# Point mutations in a minibinder against a CI repressor helix-turn-helix domain protein

The site posed a mixed chemical problem: aliphatic and aromatic side chains lay among arginines and acidic residues, so a binder had to cover a nonpolar surface while accommodating the charges around it. The target was a bacteriophage CI repressor helix-turn-helix domain protein from Roseobacteraceae, and the starting design was a 74-residue minibinder with three helices.

Target sequence: MEDANDVGEIIERMKRRFGVDSDSDLAFRLMVSRSAIANWRNRNSIPARYRKLDQGEGDLFLFGGEMTDIERAGMRLAIMRLVRDFSDIAKDFRGFLANYAKAAASVQPYYAEACQDVMNEMEARGSDDPDNCLQLLAYAEFEDQ

Starting design: MEFSEEFLEFVELLLLYVSASLAKVIKKSGESDQRELLALVSKNTNKFLDLFEGNDEEDIEKFAEKNRKRLKKN

Structure prediction before any mutation:
């Protein structure tokens, strides 16, 4: 009776699966802009990347060129933080190479946090430019100015 | 959220590329300022993302093997 892709029901199932109560919290968990969920509702369409997340399927990250600008900025910031932290522990670059596998295993929390920081900076500035927000975050975090 | 094995493999390739780039700089210049290394990390992460997006897996694997050899040398 309803169409097969009732977007509102899919979004509510996603919220239950991810344990969140609001569209805003869902957007954070999916690493999309704050307005993305509202746009999906208004257009009555969910991008293919996210369509089956309510069913426990799909991959939040797609190989092959579907990274968004937010995800690219988040990955860049995450890798900078990862290299910094593992280099500080190892005291030199060769120590970092010895911890390479541990660094890779830690990427998920680094990536999730970095994407959140980029999105929060975009919201705070009213910006739709994740690369600029990345540079402002990196300047504040890694340079003393 | 769980990440696929493909995502984890992607991250390992990215870290390999970044590590090889850092090793080259350190060998050429000796110790570098942490700030300079992190700027290079950001730049080379972006370059890797462009390369990965634009190339097939065979080309990426050849590139990865080249970088593994460079790391062993250093």
């Amino acid at each position: 009776m309803e169409d097969a892709n009732d977007v509102g029901e899919i979004i509510e199932r996603m919220k239950r699966r991810f344990g969140v109560d609001s569209d805003s919290d869902l957007a954070f968990r999916l690493m999309v802009s704050r307005s993305a969920i509202a746009n999906w509702r208004n257009r009555n369409s969910i991008p293919a990347r996210y369509r089956k997340l309510d069913q426990g399927e799909g991959d939040l990250f797609l190989f092959g060129g579907e990274m968004t600008d937010i995800e690219r900025a988040g990955m860049r910031l995450a890798i900078m933080r990862l290299v910094r932290d593992f280099s500080d522990i190892a005291k030199d670059f060769r120590g970092f190479l010895a911890n390479y596998a541990k660094a890779a295993a830690s990427v998920q929390p680094y990536y999730a946090e970095a994407c959140q920081d980029v999105m929060n900076e975009m919201e705070a500035r009213g910006s739709d430019d994740p690369d600029n927000c990345l540079q402002l975050l990196a300047y504040a975090e890694f340079e003393d100015q | 959220m769980e990440f696929s094995e493909e995502f984890l493999e992607f991250v390992e390739l990215l870290l390999l590329y970044v590590s090889a780039s850092l090793a080259k700089v350190i060998k050429k210049s000796g110790e570098s300022d942490q700030r300079e290394l992190l700027a290079l990390v950001s730049k080379n992460t972006n370059k890797f993302l462009d390369l990965f997006e634009g190339n097939d897996e065979e080309d990426i694997e050849k590139f990865a093997e080249k970088n593994r050899k460079r790391l062993k040398k250093n």

All structures and effects came from computed models of the complex and comparisons of their interfaces, with nothing measured. Every mutation was in the binder, and each mutant was compared with the parent, the best design up to that point.

## Mutant 1

L15->F/Q34->E was expected to be a weaker binder than the starting design. In helix 1, L15 had rested against target I79, L82, Y100, A103 and A104. Phenylalanine reached target F96 and V107 but lost A104, while E34 in helix 2 gave up a faint contact with target R84. The ring may have fitted less well, although either mutation could have been responsible.

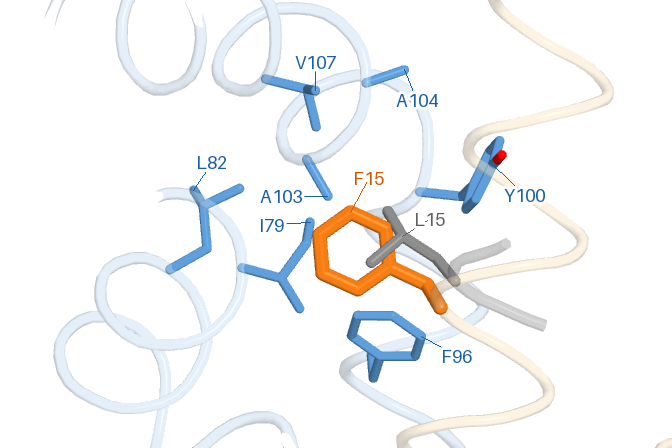
L15->F among target I79, L82, F96, Y100, A103, A104 and V107, with the old side chain gray, the new one orange and target residues blue. In every panel, a dashed line is a polar contact in that particular model; the description keeps to bonds found in a majority of the models.

## Mutant 2

N46->W was also predicted to bind more weakly. The asparagine, in helix 2, had hydrogen-bonded to target R72 and lain against target R76. With tryptophan, the binder could not be placed reliably. A bulky indole probably could not reproduce the interactions of a small polar group beside these arginines.

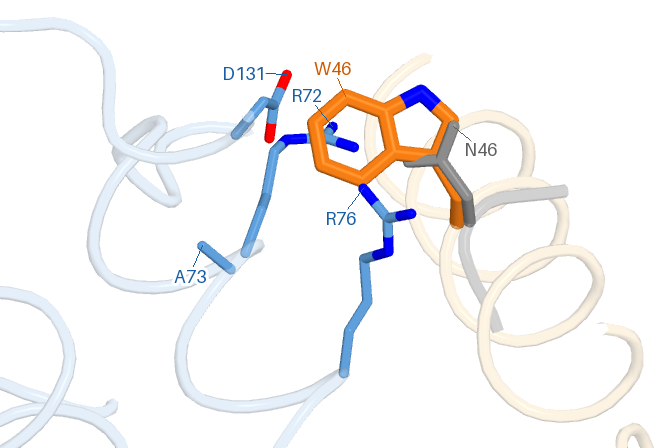
N46->W near target R72, A73, R76 and D131.

## Mutant 3

For E53->G/L71->E, the expectation was a weaker binder. Glycine removed the side chain that had met target G65 and formed a salt bridge with target R72. In helix 3, glutamate replaced a leucine that had touched target L97. The resulting complex was uncertain, and either the lost ion pair or the new charge at a nonpolar contact could have contributed.

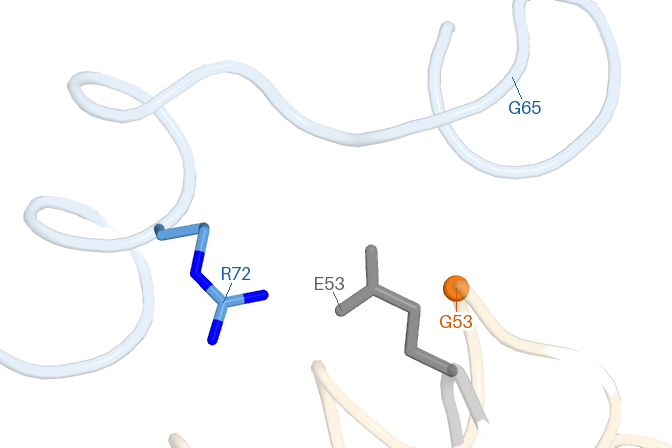
E53->G with target G65 and R72.

## Mutant 4

L14->P/Q34->E was expected to be a much weaker binder, and it had no dependable binding orientation. L14 had covered target M75 and I79 from within helix 1, whereas Q34 had been peripheral. Proline lacks a backbone amide hydrogen and distorts helices, which made it the likelier cause, though it was not tested alone.

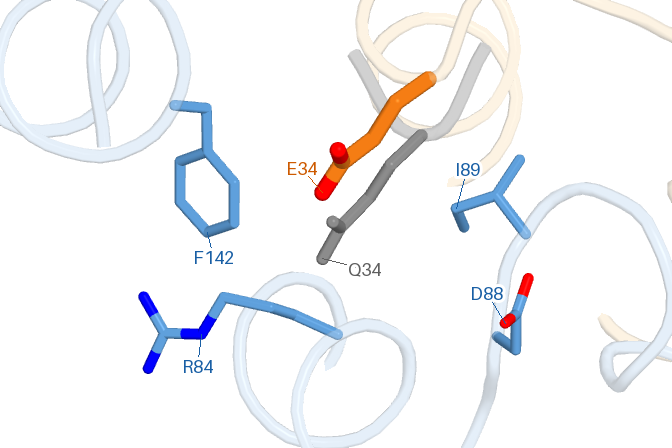
Q34->E near target R84, D88, I89 and F142.

## Mutant 5

A23->E gave what was expected to be a stronger binder, and it became the parent. The alanine in helix 1 had touched target F93, but the glutamate kept no consistent partner. Earlier in the chain, binder F3 gained target F61 and binder F7 gained target L62 and F63, while binder F10 lost target F61. Helix 1 may have settled more favorably, but the contacts of E23 did not explain the gain.

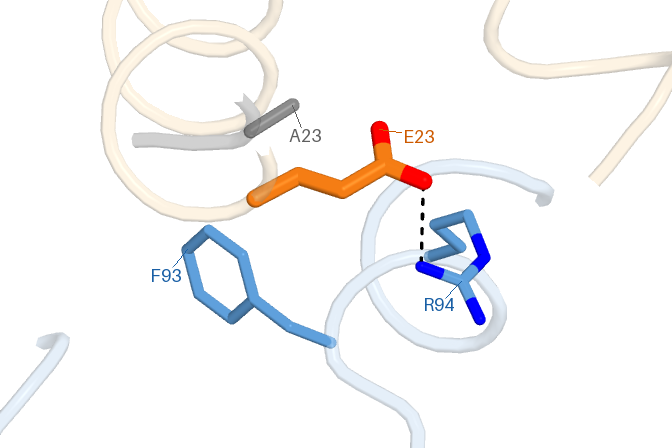
A23->E beside target F93 and R94.

## Mutant 6

S19->G/L38->M was expected to bind about as well as the parent, which was retained. Glycine loosened the contact of helix 1 with target L97. In helix 2, methionine kept the leucine's partners, target M80, V83, R84 and F142, and added I89 as the binder shifted position. A flexible hydrophobic chain appeared acceptable at position 38, although opposing effects could have cancelled.

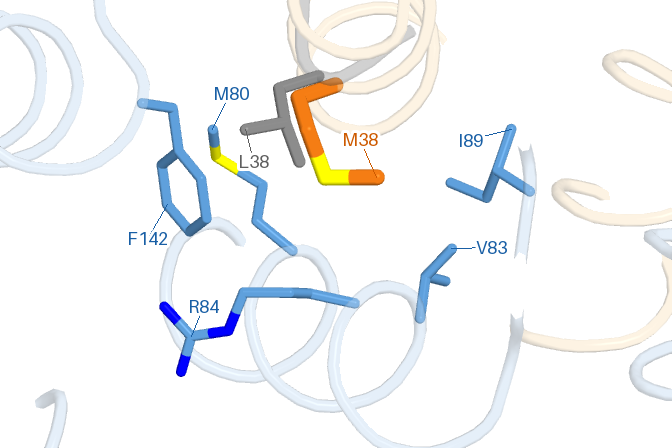
L38->M against target M80, V83, R84, I89 and F142.

## Mutant 7

A far weaker binder was predicted for L14->R/L22->A/L38->Q, and no reliable complex emerged. Arginine put a charge where L14 had met target M75 and I79, and glutamine put a polar amide where L38 had met target M80, V83 and F142. Both plausibly spoiled nonpolar packing. L22 had no regular target partner, but shortening it might have affected the binder's fold.

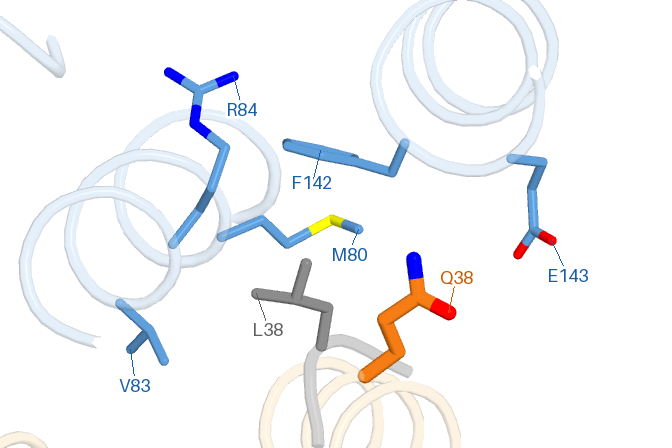
L38->Q, overlaid on the parent's pose, with target M80, V83, R84, F142 and E143.

## Mutant 8

L49->D alone was expected to make a much weaker binder. This helix 2 leucine had lain against target M67 and R72, and without it the binder's placement became uncertain. Although a nearby arginine might seem to invite an acid, the position apparently needed nonpolar bulk, which a short, strongly hydrated aspartate could not supply.

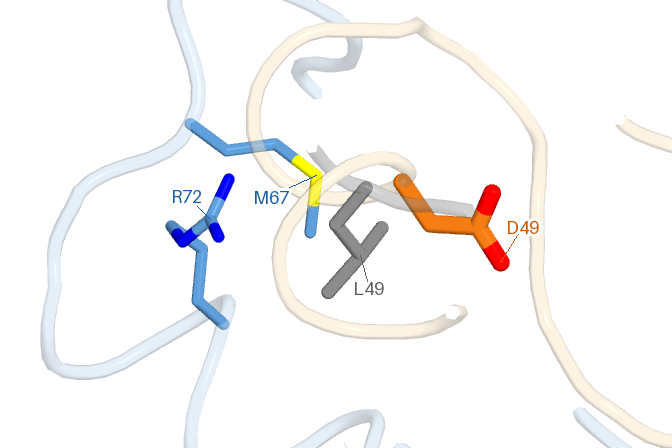
L49->D, superimposed on the parent's pose, beside target M67 and R72.

## Mutant 9

By itself, Q34->E was predicted to weaken binding. Glutamine had grazed target R84 and S87; glutamate only grazed R84 and formed no salt bridge. So small a change in contacts did little to explain the result. It did suggest that this mutation could have contributed to the losses in mutants 1 and 4.

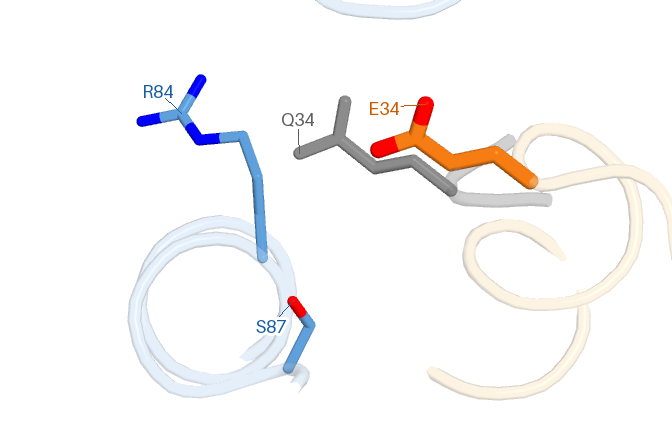
Q34->E with target R84 and S87.

## Mutant 10

M1->S/Q34->E/N46->D was expected to be a stronger binder, and all three mutations were carried forward. At the N-terminus, serine lost methionine's contacts with target F18 and L60 but still hydrogen-bonded to target Q108. D46 stayed against target R76 and replaced asparagine's hydrogen bond to target R72 with a salt bridge. Binder R68 also gained a hydrogen bond to target Y100.

E34 sat near the like charge of target D88 and had been unfavorable alone, so the benefit probably arose elsewhere. The new ion pair was a plausible source, but its effect was not separated from that of S1.

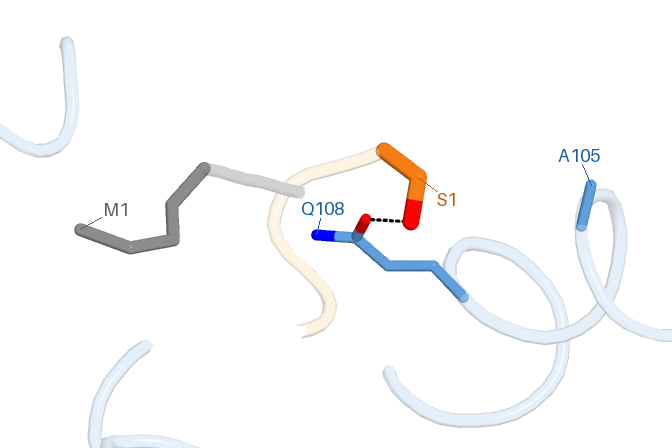
M1->S near target A105 and Q108, with the old binder overlaid on the new pose.

## Mutant 11

I26->K/D33->S/V41->I was expected to bind far more weakly. In helix 1, lysine exchanged isoleucine's contact with target F93 for a hydrogen bond to the backbone of target K91. Loop position 33 had no lasting partner before or after. In helix 2, I41 met the same target residues as valine, I79, M80 and V83, while binder F7 and F10 lost contacts. Crowding at 41 and lost aromatic packing at 26 were both possible causes.

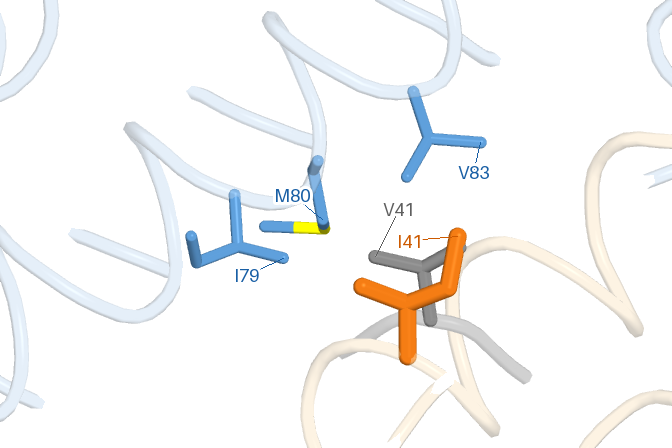
V41->I against target I79, M80 and V83.

## Mutant 12

With V11->L/F63->H, a stronger binder was expected, and this mutant became the parent. In helix 1, the longer leucine kept target V107 and traded A104 for M75. Binder L16 gained target Y100, and binder E23 gained target L97. Binder position 63, in helix 3, had no regular target contact as either residue. Leucine's reach and helix preference offered a reasonable explanation, though an indirect effect of histidine remained possible.

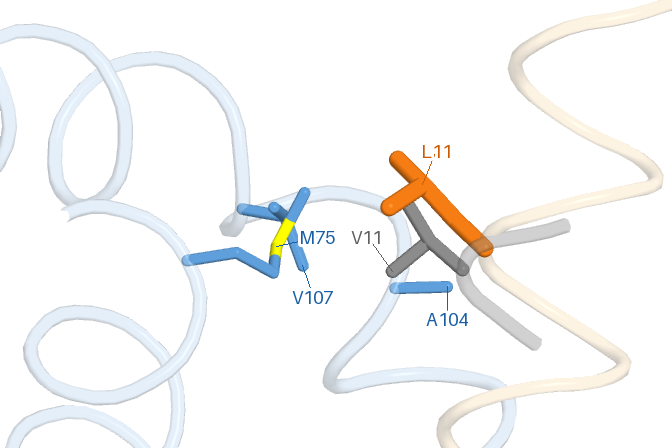
V11->L among target M75, A104 and V107.

## Mutant 13

D33->S/L38->M left the predicted binding essentially unchanged and was not adopted. S33 touched target D144, where aspartate had lacked a partner, and methionine again preserved the contacts with target M80, V83, R84 and F142. Binder R35 gained target Y139, but binder F10 lost target M67. As in mutant 6, methionine seemed a workable substitute for leucine.

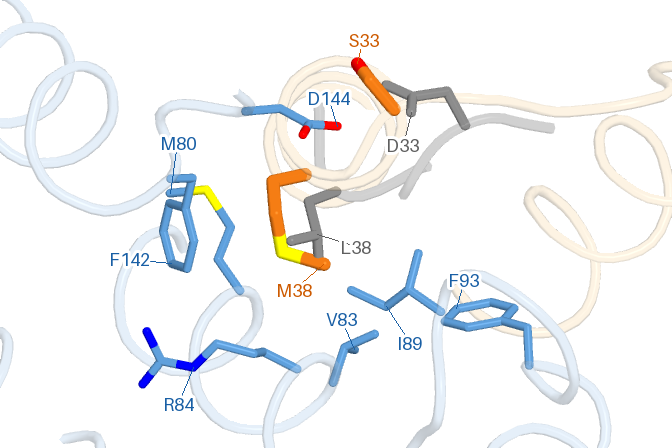
L38->M and D33->S near target M80, V83, R84, F142 and D144.

## Mutant 14

The expectation for F10->V/L14->E was a much weaker binder. F10 had covered target F63 and M67, and L14 had covered target M75 and I79; neither replacement held a steady contact. Valine was probably too short, and glutamate too polar for this surface. Binder F3 and F7 picked up target M75, apparently without making up the loss. Like proline and arginine, glutamate at position 14 was tested only alongside other mutations.

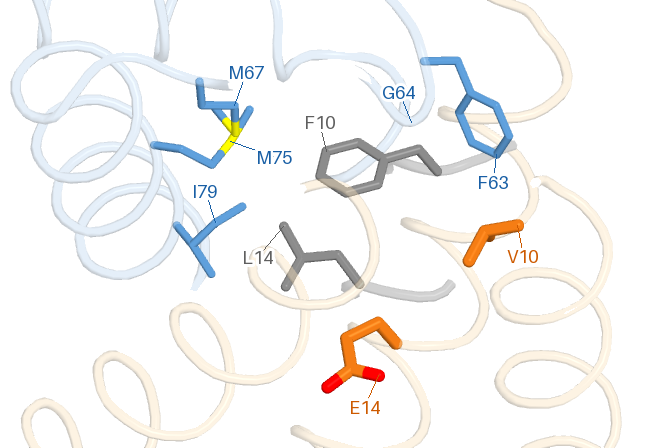
F10->V and L14->E with target F63, G64, M67, M75 and I79.

## Mutant 15

L16->V/I26->K was expected to be a weaker binder. Both helix 1 positions kept their partners, target Y100 for V16 and target F93 for K26, so the direct contacts explained little. Binder E23 lost target L97, and binder L71 moved from target Y100 to L97. Valine's lower helix preference or lysine's charge beside an aromatic ring may have mattered.

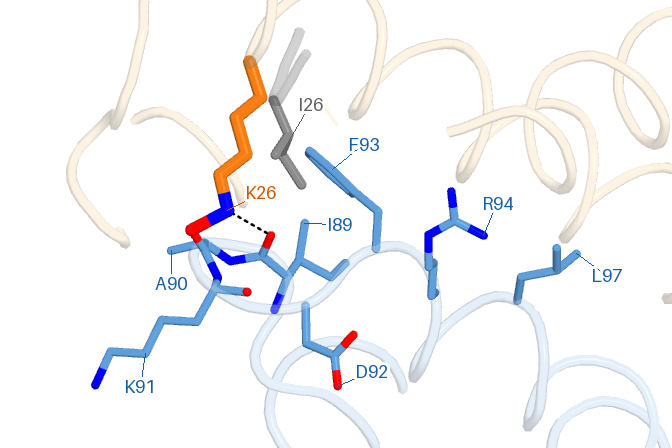
I26->K near target I89, K91, F93, R94 and L97.

## Mutant 16

Weaker binding was likewise predicted for E2->S/I26->K/K27->E. K26 left target F93 and lay close to target R94, a potentially repulsive pairing. Near the N-terminus, S2 lost glutamate's faint contacts with target R29, F61 and Q108, and position 27 remained without a partner. Binder E23 formed a salt bridge with target R94, but binder F10 lost target M67.

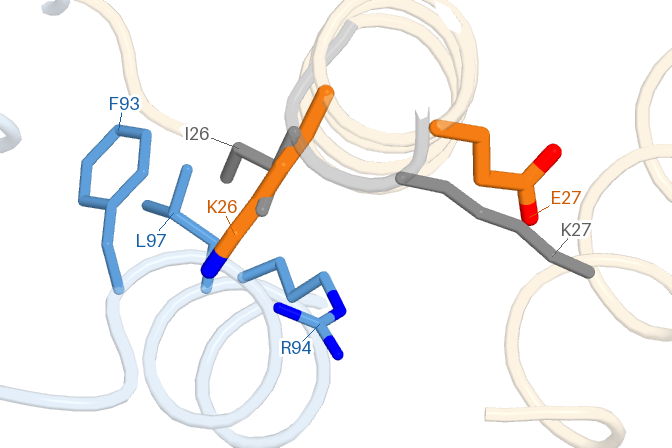
I26->K and K27->E beside target F93, R94 and L97.

## Mutant 17

E2->S/K27->E, with I26 intact, was still expected to be a weaker binder. S2 again lacked a partner, and E27 only brushed target R94. The salt bridge from binder E23 to target R94 reappeared, while binder F3, F10 and F52 lost target V107, M67 and G64, respectively. The ion pair seemingly did not offset the lost packing, and lysine could not be assigned sole blame for mutant 16.

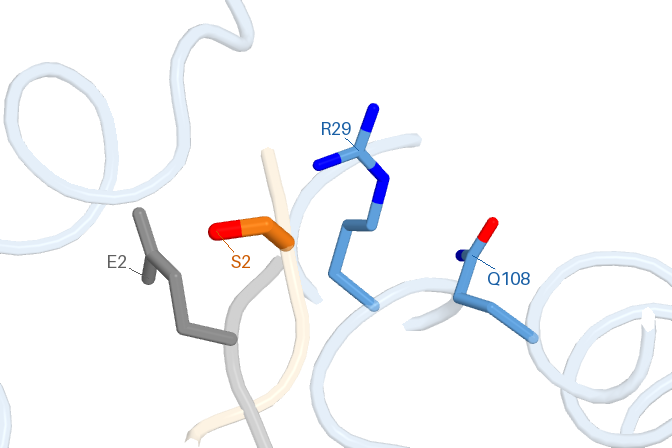
E2->S with target R29 and Q108.

## Mutant 18

T45->Y was predicted to be a far weaker binder. The threonine had sat against target M75 and R76, in the middle of the binding face of helix 2. With tyrosine, no trustworthy arrangement of the two proteins was found. The closely apposed helices probably left too little room for an aromatic ring.

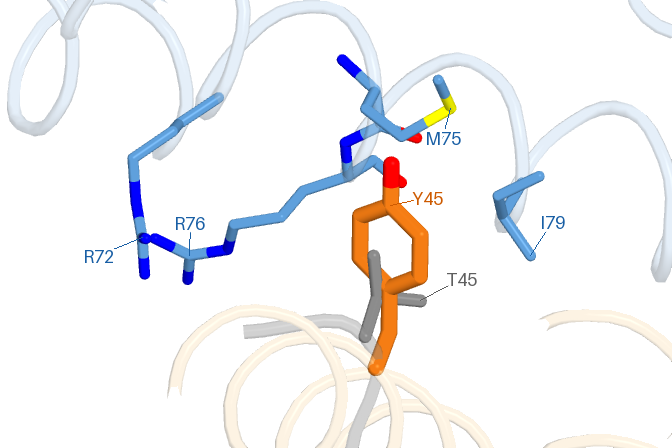
T45->Y, overlaid on the parent's pose, among target R72, M75, R76 and I79.

## Mutant 19

S19->G/V41->I was expected to be a much weaker binder. Serine had rested on target L97 and Y100, whereas glycine only skimmed F93 and L97. I41 retained target I79, M80 and V83, but binder F3 and F10 lost contacts with target F61, F63 and M67. G19 had been tolerated in mutant 6, and I41 had accompanied a large loss in mutant 11. Suspicion therefore fell on isoleucine's extra carbon, which may have disturbed the seating of the binder, although it was never tested alone.

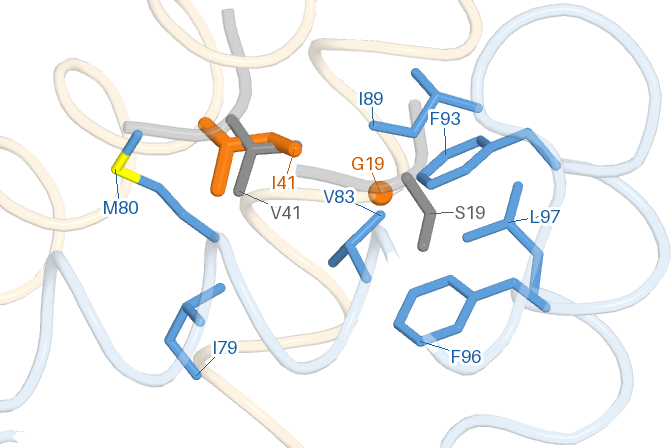
V41->I and S19->G with target I79, M80, V83, F93, F96 and L97.

## The final design and the preferences of the target

Mutant 12 was the best design overall and carried M1->S/V11->L/A23->E/Q34->E/N46->D/F63->H. Its interface was modelled with confidence, and it was expected to be a much stronger binder than the starting design.

Final design: SEFSEEFLEFLELLLLYVSASLEKVIKKSGESDERELLALVSKNTDKFLDLFEGNDEEDIEKHAEKNRKRLKKN

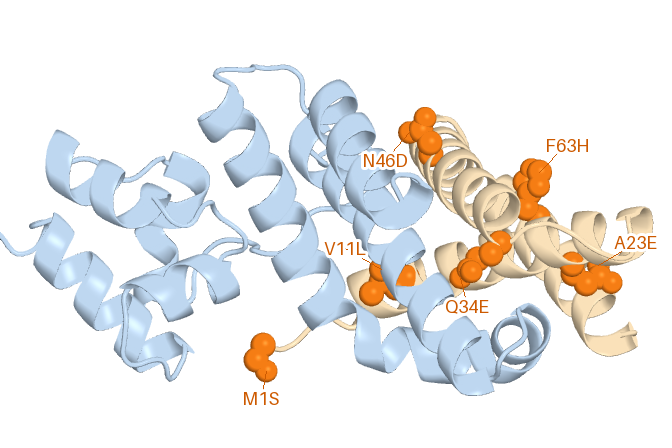
The final complex, with the target pale blue, the binder pale orange and side chains that differ from the start as orange spheres.

The predictions favored a broad nonpolar face across the first two helices. Binder F3, F7 and F10 supplied aromatic rings for the target loop from F61 to M67, while binder L11, L14 and L15 covered target M75, I79, Y100 and V107. Binder I26 met target F93. On helix 2, the preferred residues were leucine or methionine at 38, compact side chains at 41 and 45, and leucine at 49.

Polar groups were favored at the target's arginines, where binder S42 hydrogen-bonded to target R76 and binder D46, D50 and E53 paired with target R72. Acids were not useful everywhere: E23 helped without a clear direct explanation, E34 was unfavorable alone, and D49 was severely so.

The predictions argued most directly against large aromatics at binder positions 45 and 46 and against aspartate at 49. With less certainty, because the mutations came in combination, they also disfavored proline or charge at 14, a shorter side chain at 10, lysine at 26, glutamine at 38 and isoleucine at 41.